The starting design was a helical minibinder of 72 residues, set against the tRNA (pseudouridine(54)-N(1))-methyltransferase of Thermofilum. Its first, second and fifth helices did most of the touching, covering a partly hydrophobic surface with charged edges. All structures and outcomes here are model predictions, and experiments might show something different.

Target sequence, possibly a single domain: MEKRGVAGSQAVTASREYLVFLGGQPLGDKPLLARIITSAFFLSHDIRRDVALRLIYPESRIRISLLGARLRHIHVDEQSLSGVLRRIERAALSPPQRVLSPHPGVLVEPINRLIVSDACLLVDTRAPWLSRSHVDCNYSCFVISAGSSPENASSMRRVRVTAFPKPVDTILIVLNIELDRICS

Starting binder: MSLVDRYFYGENADAEGKYLGAVLRESPKIAKKYEKELEKAKGDKKKLIKLLKKVYKKEKNDDFADLIKTLQ

Co-folded model of the target and the binder:
């Protein structure tokens, strides 16, 4: 039985799905989270409506999903984003038993398993370079290990997007640039 | 607003500008050293790539090689 839908299929209308596996407690590093969200979603005067971002905290068993198609009332400035992050933090303080939506386009939910769909590619600087053959412009999924990893990391297909290791927010920026070029 | 903030969060922060901002945040000494030249190259991709190649040759910072590869 396939497991493709566990981490990446819920309420997805996006063509790009980014799964970020993080360490520590939810929102323990709010400046990093702000950069991750900005890197995944924001353009000068627009939001990438085709992106779904999943922030996965295995230690806390929490997944936070940001859905570009449904995001509203969110701006690139730090004050606006800080407010959204505080609401997300409140929702995550007690592990929820059901899906909560602390902001339009944002979901906070428990996770039982940390197995990622076989459709997802793990970013790894030791892997072959990302090419057109890896990308389905209707739907592509990328996993970034940034303090934790999916349970099935060892069996995942892998792609390289930079020659040298980078912080997760930089990896998201590069992915968006490369996918924009491939799917233009 | 710092040069990094203008590229990462500013009014004209397209995807490539965000990448430059991310690299400059990780290389603050280089960002300061070339600040005026980076300001003059804003909005001109050809001038920016030419400047980045100069910076890479002088500073030998591998993040700039990665950046140039992606921007070209």
């Amino acid at each position: 039985m396939e497991k493709r839908g566990v981490a990446g299929s819920q309420a997805v209308t996006a063509s790009r799905e980014y799964l970020v596996f993080l360490g520590g407690q939810p929102l323990g590093d709010k400046p990093l989270l702000a950069r991750i969200i900005t890197s995944a979603f924001f353009l000068s005067h627009d939001i990438r409506r085709d992106v779904a971002l999943r922030l996965i905290y295995p230690e806390s068993r929490i997944r936070i999903s940001l859905l570009g198609a449904r995001l509203r009332h969110i701006h690139v400035d730090e004050q606006s984003l800080s407010g959204v992050l505080r609401r997300i933090e409140r929702a995550a303080l007690s592990p929820p038993q059901r899906v909560l939506s602390p902001h339009p386009g944002v979901l906070v939910e428990p996770i039982n398993r940390l197995i990622v769909s076989d459709a997802c590619l793990l970013v790894d600087t030791r892997a072959p370079w990302l090419s057109r053959s890896h990308v389905d412009c209707n739907y592509s999924c990328f996993v970034i290990s940034a303090g934790s990893s999916p349970e099935n990391a060892s069996s995942m297909r892998r792609v390289r997007v930079t020659a040298f290791p980078k912080p997760v927010d930089t990896i998201l920026i590069v992915l968006n640039i490369e996918l924009d070029r491939i799917c233009s | 607003m710092s040069l990094v903030d203008r590229y990462f969060y500013g009014e004209n922060a397209d995807a490539e500008g965000k990448y430059l901002g991310a690299v400059l945040r990780e290389s603050p000494k280089i960002a300061k050293k070339y600040e005026k030249e980076l300001e003059k190259a804003k909005g001109d991709k050809k001038k920016l790539i030419k400047l980045l190649k100069k910076v890479y040759k002088k500073e030998k910072n591998d993040d700039f090689a990665d950046l140039i590869k992606t921007l070209q």

At the center, the binder's Phe8 and Tyr19 both rested on the target's Ile173. Around them, the binder's Glu16, Arg25 and Asp66 formed salt bridges to the target's Arg181, Asp169 and Lys166, respectively. Each candidate was built from the best design so far, the working design, and compared with it.

The first candidate put isoleucine in place of Glu16 and lysine in place of Asp66, and came out far behind in the prediction. It had no reliable pose. Isoleucine could not keep the second helix's salt bridge to the target's Arg181, while lysine brought a positive charge to the fifth helix, where aspartate had paired with the target's Lys166.

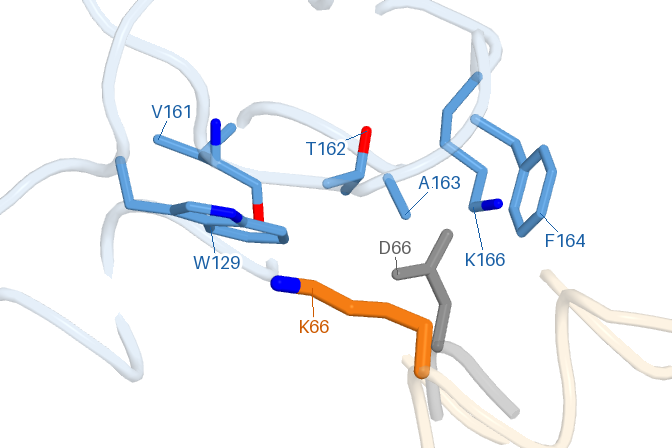
Lysine (new side chain, orange) in place of Asp66 (old, gray), overlaid on the earlier pose near the target's Ala163, Phe164 and Lys166 (blue). Throughout, dashed lines are the polar contacts of just the one model drawn; the text counts only contacts that most of the models share.

With methionine in place of Glu16, proline in place of Ala22 and glutamate in place of Arg25, the modelled interaction got much weaker. No convincing binding position emerged. All three lay in the second helix, which proline could have distorted, and the new glutamate might have repelled the target's Asp169.

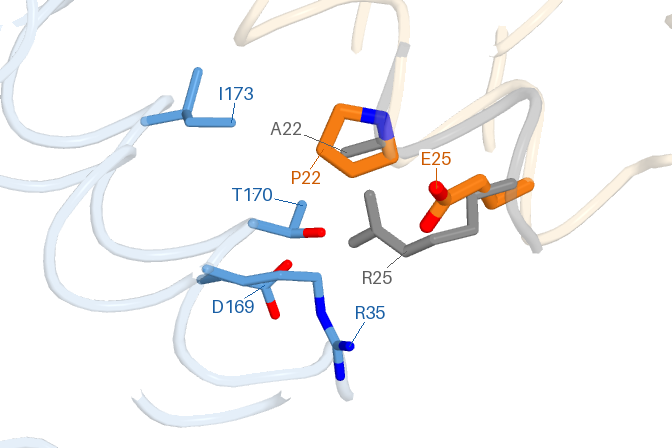
Glutamate in place of Arg25 and proline in place of Ala22, with the target's Arg35, Asp169, Thr170 and Ile173.

Valine in place of Glu11 and glutamate in place of Lys18 were predicted to diminish binding sharply. The loop at position 11 lost its light touch on the target's Ser44 and His45. In the second helix, Glu18 still met the target's Ile173 but lacked lysine's hydrogen bond to the Phe42 backbone, which glutamate is ill equipped to donate.

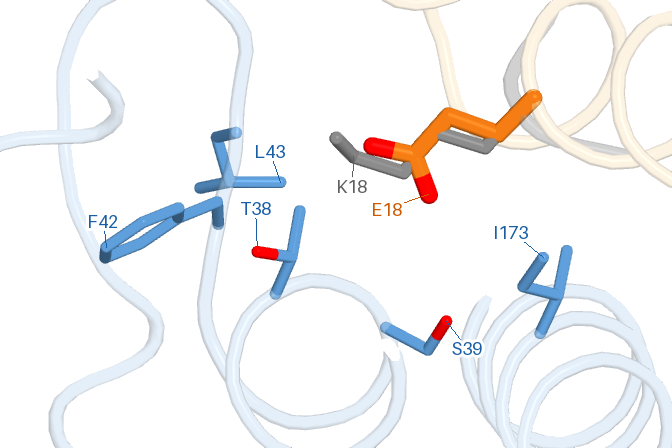
Glutamate in place of Lys18, beside the target's Phe42 and Ile173.

A candidate with leucine in place of Tyr9, arginine in place of Lys18 and methionine in place of Thr70 was expected to be a far weaker binder. Its pose was too uncertain to interpret. Tyr9, in the first helix, had rested on the target's Thr38, and Thr70, in the fifth, on Ile177, so a poorer fit at either was possible.

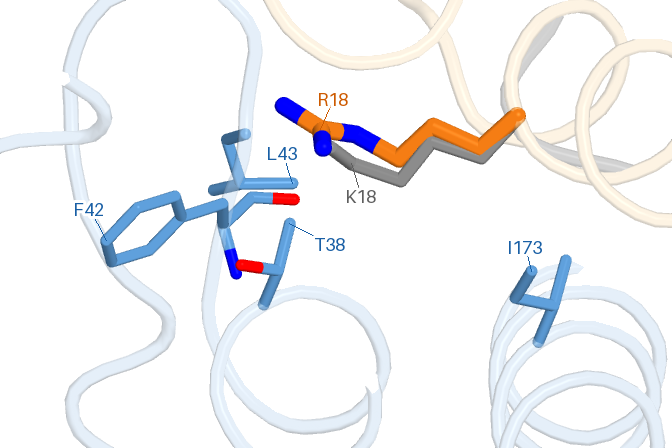
Arginine in place of Lys18, near the target's Thr38, Phe42 and Ile173.

Asparagine in place of Asp62 and arginine in place of Lys69 came out ahead in the prediction. These fifth-helix positions kept their respective partners, the target's Phe164 and Trp129, so the contacts did not explain the gain. A neutral amide and a flat guanidinium group may simply suit aromatic neighbors better. This became the working design.

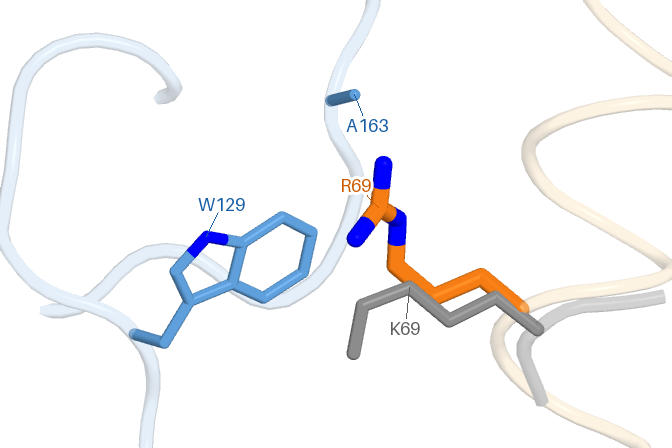
Arginine in place of Lys69, with the target's Trp129 and Ala163.

The next candidate had histidine in place of Asn12, leucine in place of Gly17 and alanine in place of Lys47, and the modelled interaction got stronger. Asn12 had only grazed the target's Ser44, whereas histidine settled against its His45. Leu17 and Ala47 made no lasting target contact, though they may have steadied the second and fourth helices. All three were carried forward, despite the loss of Lys18's hydrogen bond to the target's Phe42.

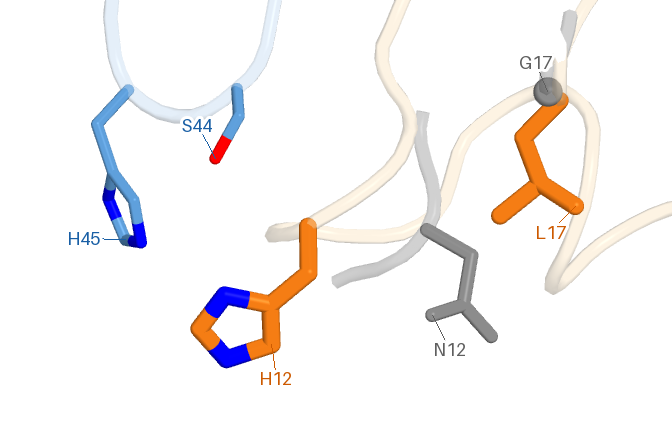
Histidine in place of Asn12 and leucine in place of Gly17, with the target's Ser44 and His45.

Methionine in place of Arg25, leucine in place of Glu26 and glutamate in place of Arg69 left the design far behind in the prediction. No dependable pose was found. Methionine removed a like charge near the target's Arg35, but any relief was apparently outweighed, perhaps by losing arginine's packing there or against the target's Trp129.

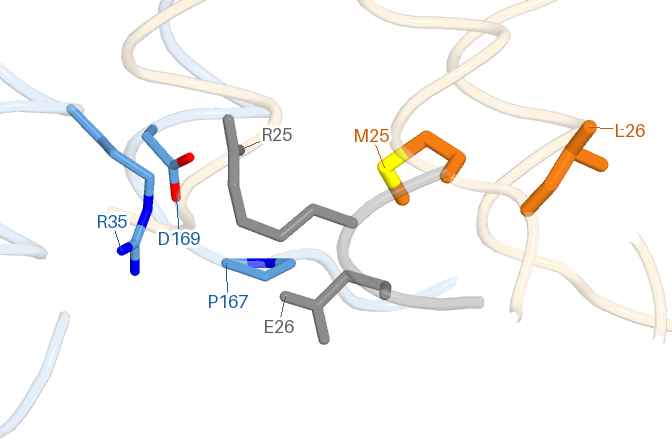
Methionine in place of Arg25 and leucine in place of Glu26, overlaid on the earlier pose by the target's Arg35, Pro167 and Asp169.

Lysine in place of Tyr9, valine in place of Glu16 and glutamate in place of Arg69 were predicted to diminish binding greatly. Lys9 gained a salt bridge to the target's Glu78, but gave up tyrosine's packing there and on Thr38. Val16 lost the bridge to the target's Arg181, Glu69 left Trp129, and the binder's His12 slipped off His45. The new charge pair seemed poor compensation.

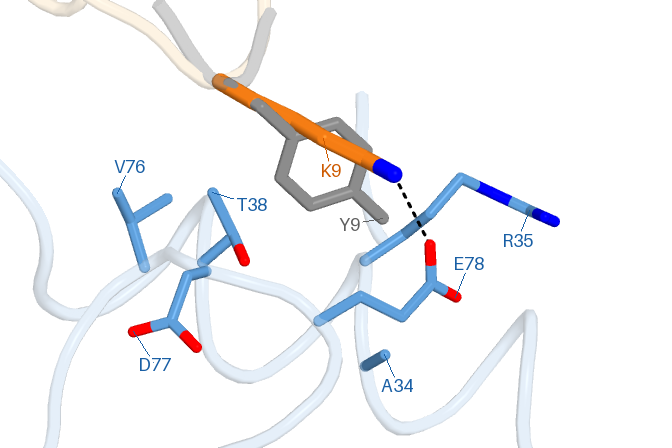
Lysine in place of Tyr9, near the target's Thr38 and Glu78.

Tyrosine in place of Phe8, glutamate in place of Tyr19 and serine in place of Glu26 made for a much weaker modelled interaction. The binder could not be placed with confidence. Tyr19 had covered the target's Thr170, Ile173, Val174 and Ile177, and burying a charge on that largely hydrophobic patch would probably be costly.

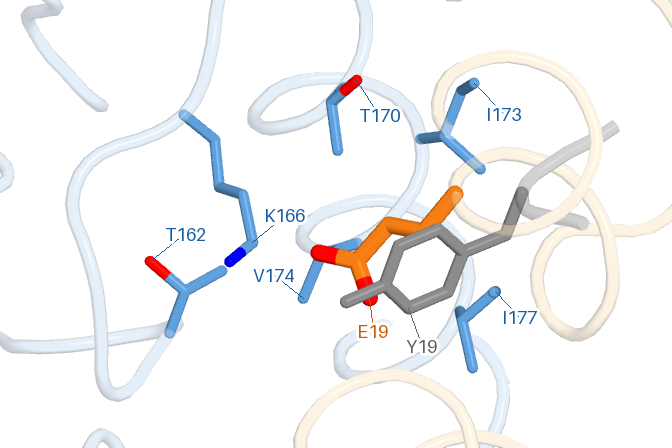
Glutamate in place of Tyr19, overlaid on the earlier pose against the target's Thr170, Ile173, Val174 and Ile177.

Arginine in place of Lys18 and valine in place of Lys42 were predicted to boost binding. Position 18 shifted from the target's Phe42 and Ile173 to its Thr38, and the binder's His12 gained a backbone hydrogen bond to the target's Ser44. Val42, in the third helix, stayed clear of the target. The pair joined the working design, suggesting that Arg18 alone had not caused the earlier setback.

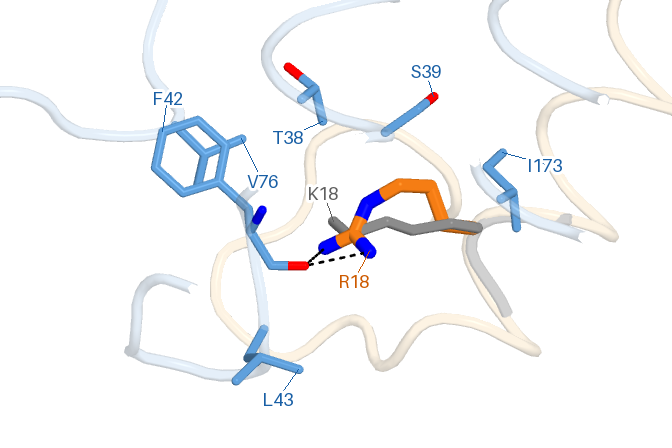
Arginine in place of Lys18, among the target's Thr38, Phe42 and Ile173.

Valine in place of Tyr19 and methionine in place of Arg25 gave what was expected to be a far weaker binder, with no trustworthy pose. Valine is hydrophobic, but was probably too short to span tyrosine's patch. Methionine also could not sustain the salt bridge to the target's Asp169.

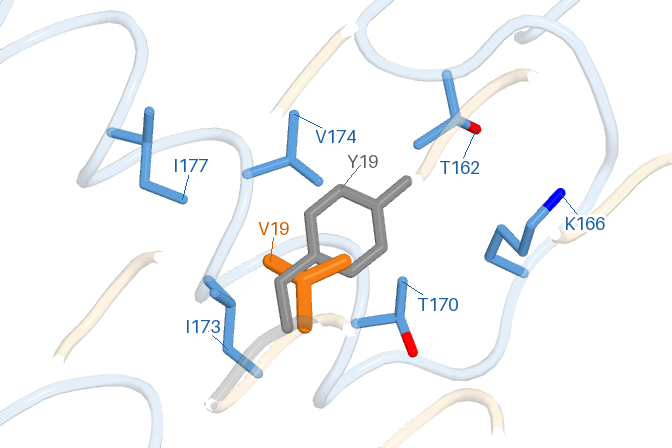
Valine in place of Tyr19, facing the target's Thr170, Ile173, Val174 and Ile177.

With lysine in place of Tyr9 and glutamine in place of Asp66, the candidate came out far behind in the prediction. Its placement was again uncertain. Asp66 had hydrogen bonded to the backbone of the target's Ala163 and Phe164 while pairing with Lys166, an arrangement that a longer, neutral glutamine would struggle to reproduce. Losing Tyr9 may also have mattered.

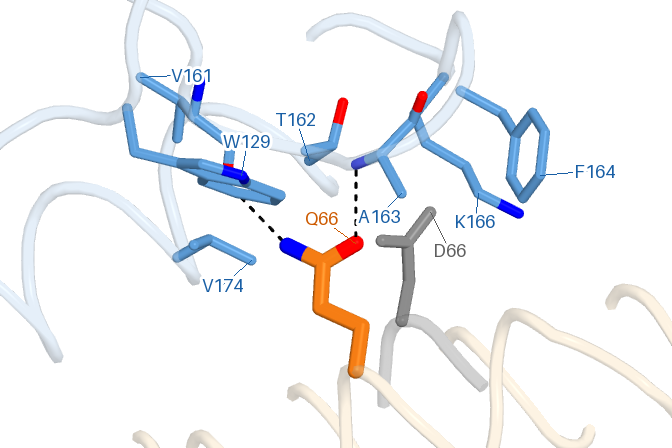
Glutamine in place of Asp66, beside the target's Ala163, Phe164 and Lys166.

When glutamate went in place of Ala13 and serine in place of Glu16, the modelled interaction got weaker. The loop rearranged, with His12 taking over Ala13's backbone-to-backbone hydrogen bond to the target's Ser44 and Glu11 letting go of the target's His45. The short, neutral Ser16 hardly reached the target's Ile177 and made no salt bridge to Arg181.

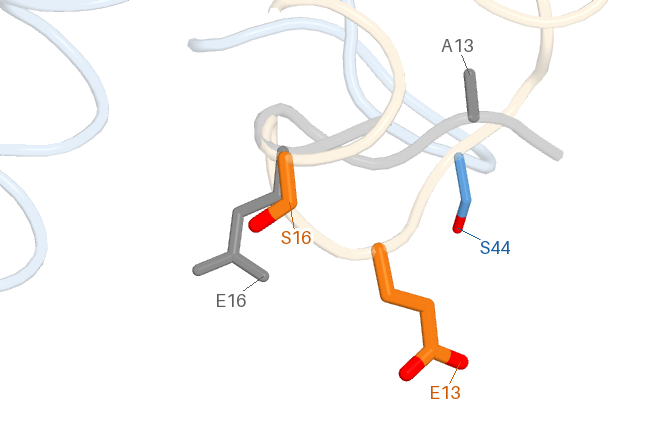
Glutamate in place of Ala13 and serine in place of Glu16 near the target's Ser44, with the old binder overlaid on the new pose.

Serine in place of Ala22 and phenylalanine in place of Leu71 were predicted to diminish binding heavily. Both positions still only brushed the target, so their own contacts explained little. Farther off, the binder's Glu11 and His12 lost hydrogen bonds to the target's His45 and Ser44, hinting at a shift in how it sat.

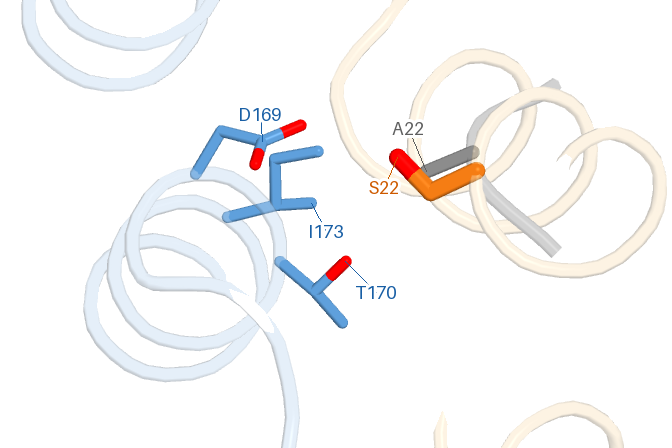
Serine in place of Ala22, near the target's Asp169, Thr170 and Ile173.

Glutamine in place of Glu11 and leucine in place of Arg69 left predicted binding about the same. Gln11 kept the backbone hydrogen bond to the target's His45 while moving its packing to Val76, and Leu69 still lay on the target's Trp129. Neither position seemed to need its charge, but the working design stayed as it was.

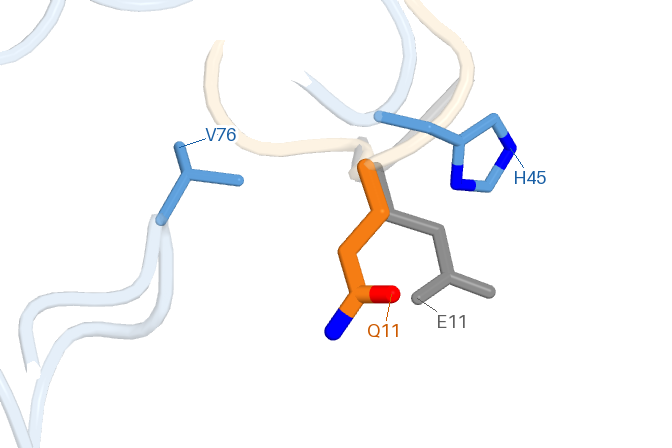
Glutamine in place of Glu11, with the target's His45 and Val76.

A candidate carrying aspartate in place of Glu11, valine in place of Glu16 and glutamate in place of Arg69 was expected to bind far more weakly. The shorter Asp11 lost the hold on the target's His45, and the binder's His12 and Ala13 lost their hydrogen bonds to Ser44. Val16 and Glu69 had no steady partner, so the interface loosened in several places at once.

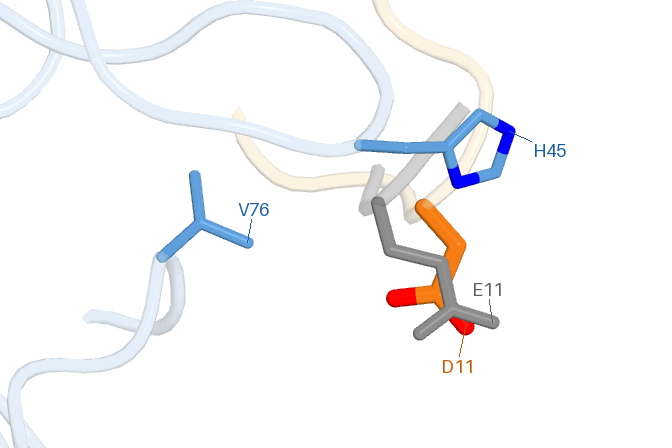
Aspartate in place of Glu11, with the target's His45 and Val76.

Isoleucine in place of Ala15 and leucine in place of Ala22 came out far behind in the prediction. Both reached more of the target, including Ile173, but the binder's Phe8 lost that same residue, Arg18 left the target's Thr38, and Arg25 lost its bridge to Asp169. The added bulk may have propped the second helix away from the surface.

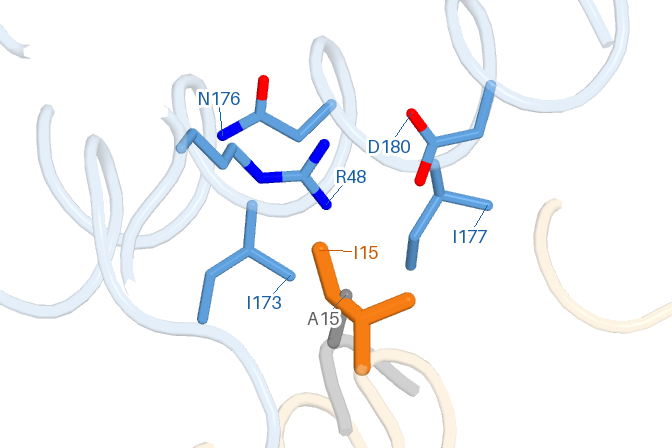
Isoleucine in place of Ala15, near the target's Ile173, Asn176 and Ile177.

Serine in place of Ala15 and phenylalanine in place of Arg18 made the modelled interaction much weaker. Ser15 gained a hydrogen bond to the target's Arg48, and Phe18 spread across its Thr38, Ser39, Phe42 and Ile173. Yet the binder's Phe8, Tyr9 and Glu11 all lost contacts, as though the new ring had crowded out its neighbors.

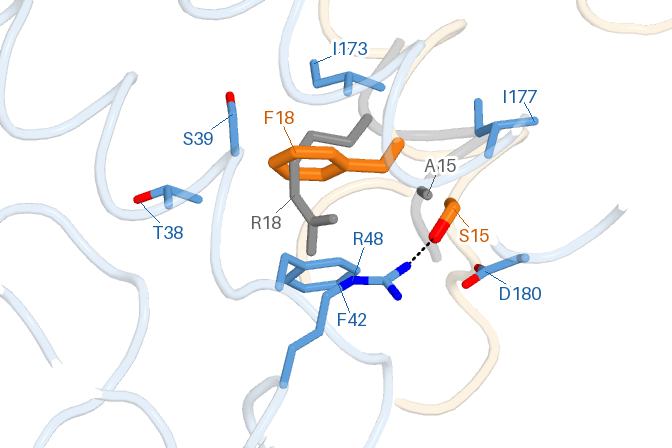
Phenylalanine in place of Arg18 and serine in place of Ala15, with the target's Thr38, Phe42, Arg48 and Ile173.

The best design overall combined His12, Leu17, Arg18, Val42, Ala47, Asn62 and Arg69. It had a confidently modelled interface and was expected to be a far stronger binder than the start.

Final binder: MSLVDRYFYGEHADAELRYLGAVLRESPKIAKKYEKELEKAVGDKKALIKLLKKVYKKEKNNDFADLIRTLQ

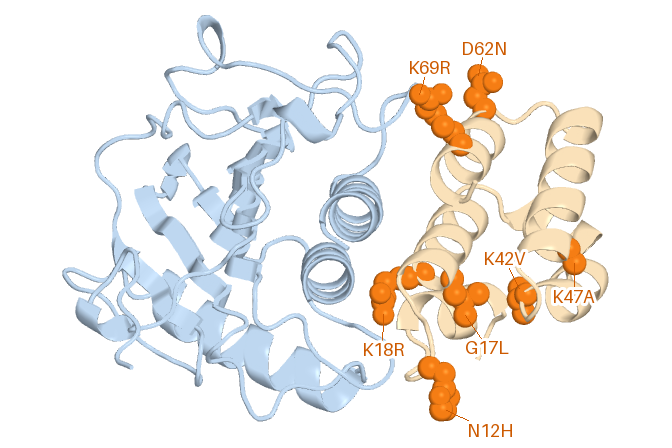
The final complex, with the target in pale blue, the binder in pale orange and the side chains that differ from the start as orange spheres.

Because replacements always came in groups, the lessons for individual positions are inferences. The predictions favored aromatic side chains at binder positions 8, 9 and 19, covering the target's Thr38 and its Ile173 to Ile177 patch. Around these they favored Glu16 for the target's Arg181, Arg25 for Asp169, and Asp66 for Lys166 and the nearby backbone. They also favored a binder loop, with histidine at 12, hydrogen bonded along the target's Ser44 and His45, together with arginine at 18 against Thr38 and asparagine at 62 against Phe164.

The target's Trp129 accepted arginine or leucine at binder position 69, but glutamate there appeared only in candidates that fell behind. Small alanines were favored at 15 and 22, where both bulkier and polar replacements accompanied losses. Above all, the predictions argued against giving up the established salt bridges, or adding a contact that displaced those already holding the binder in place.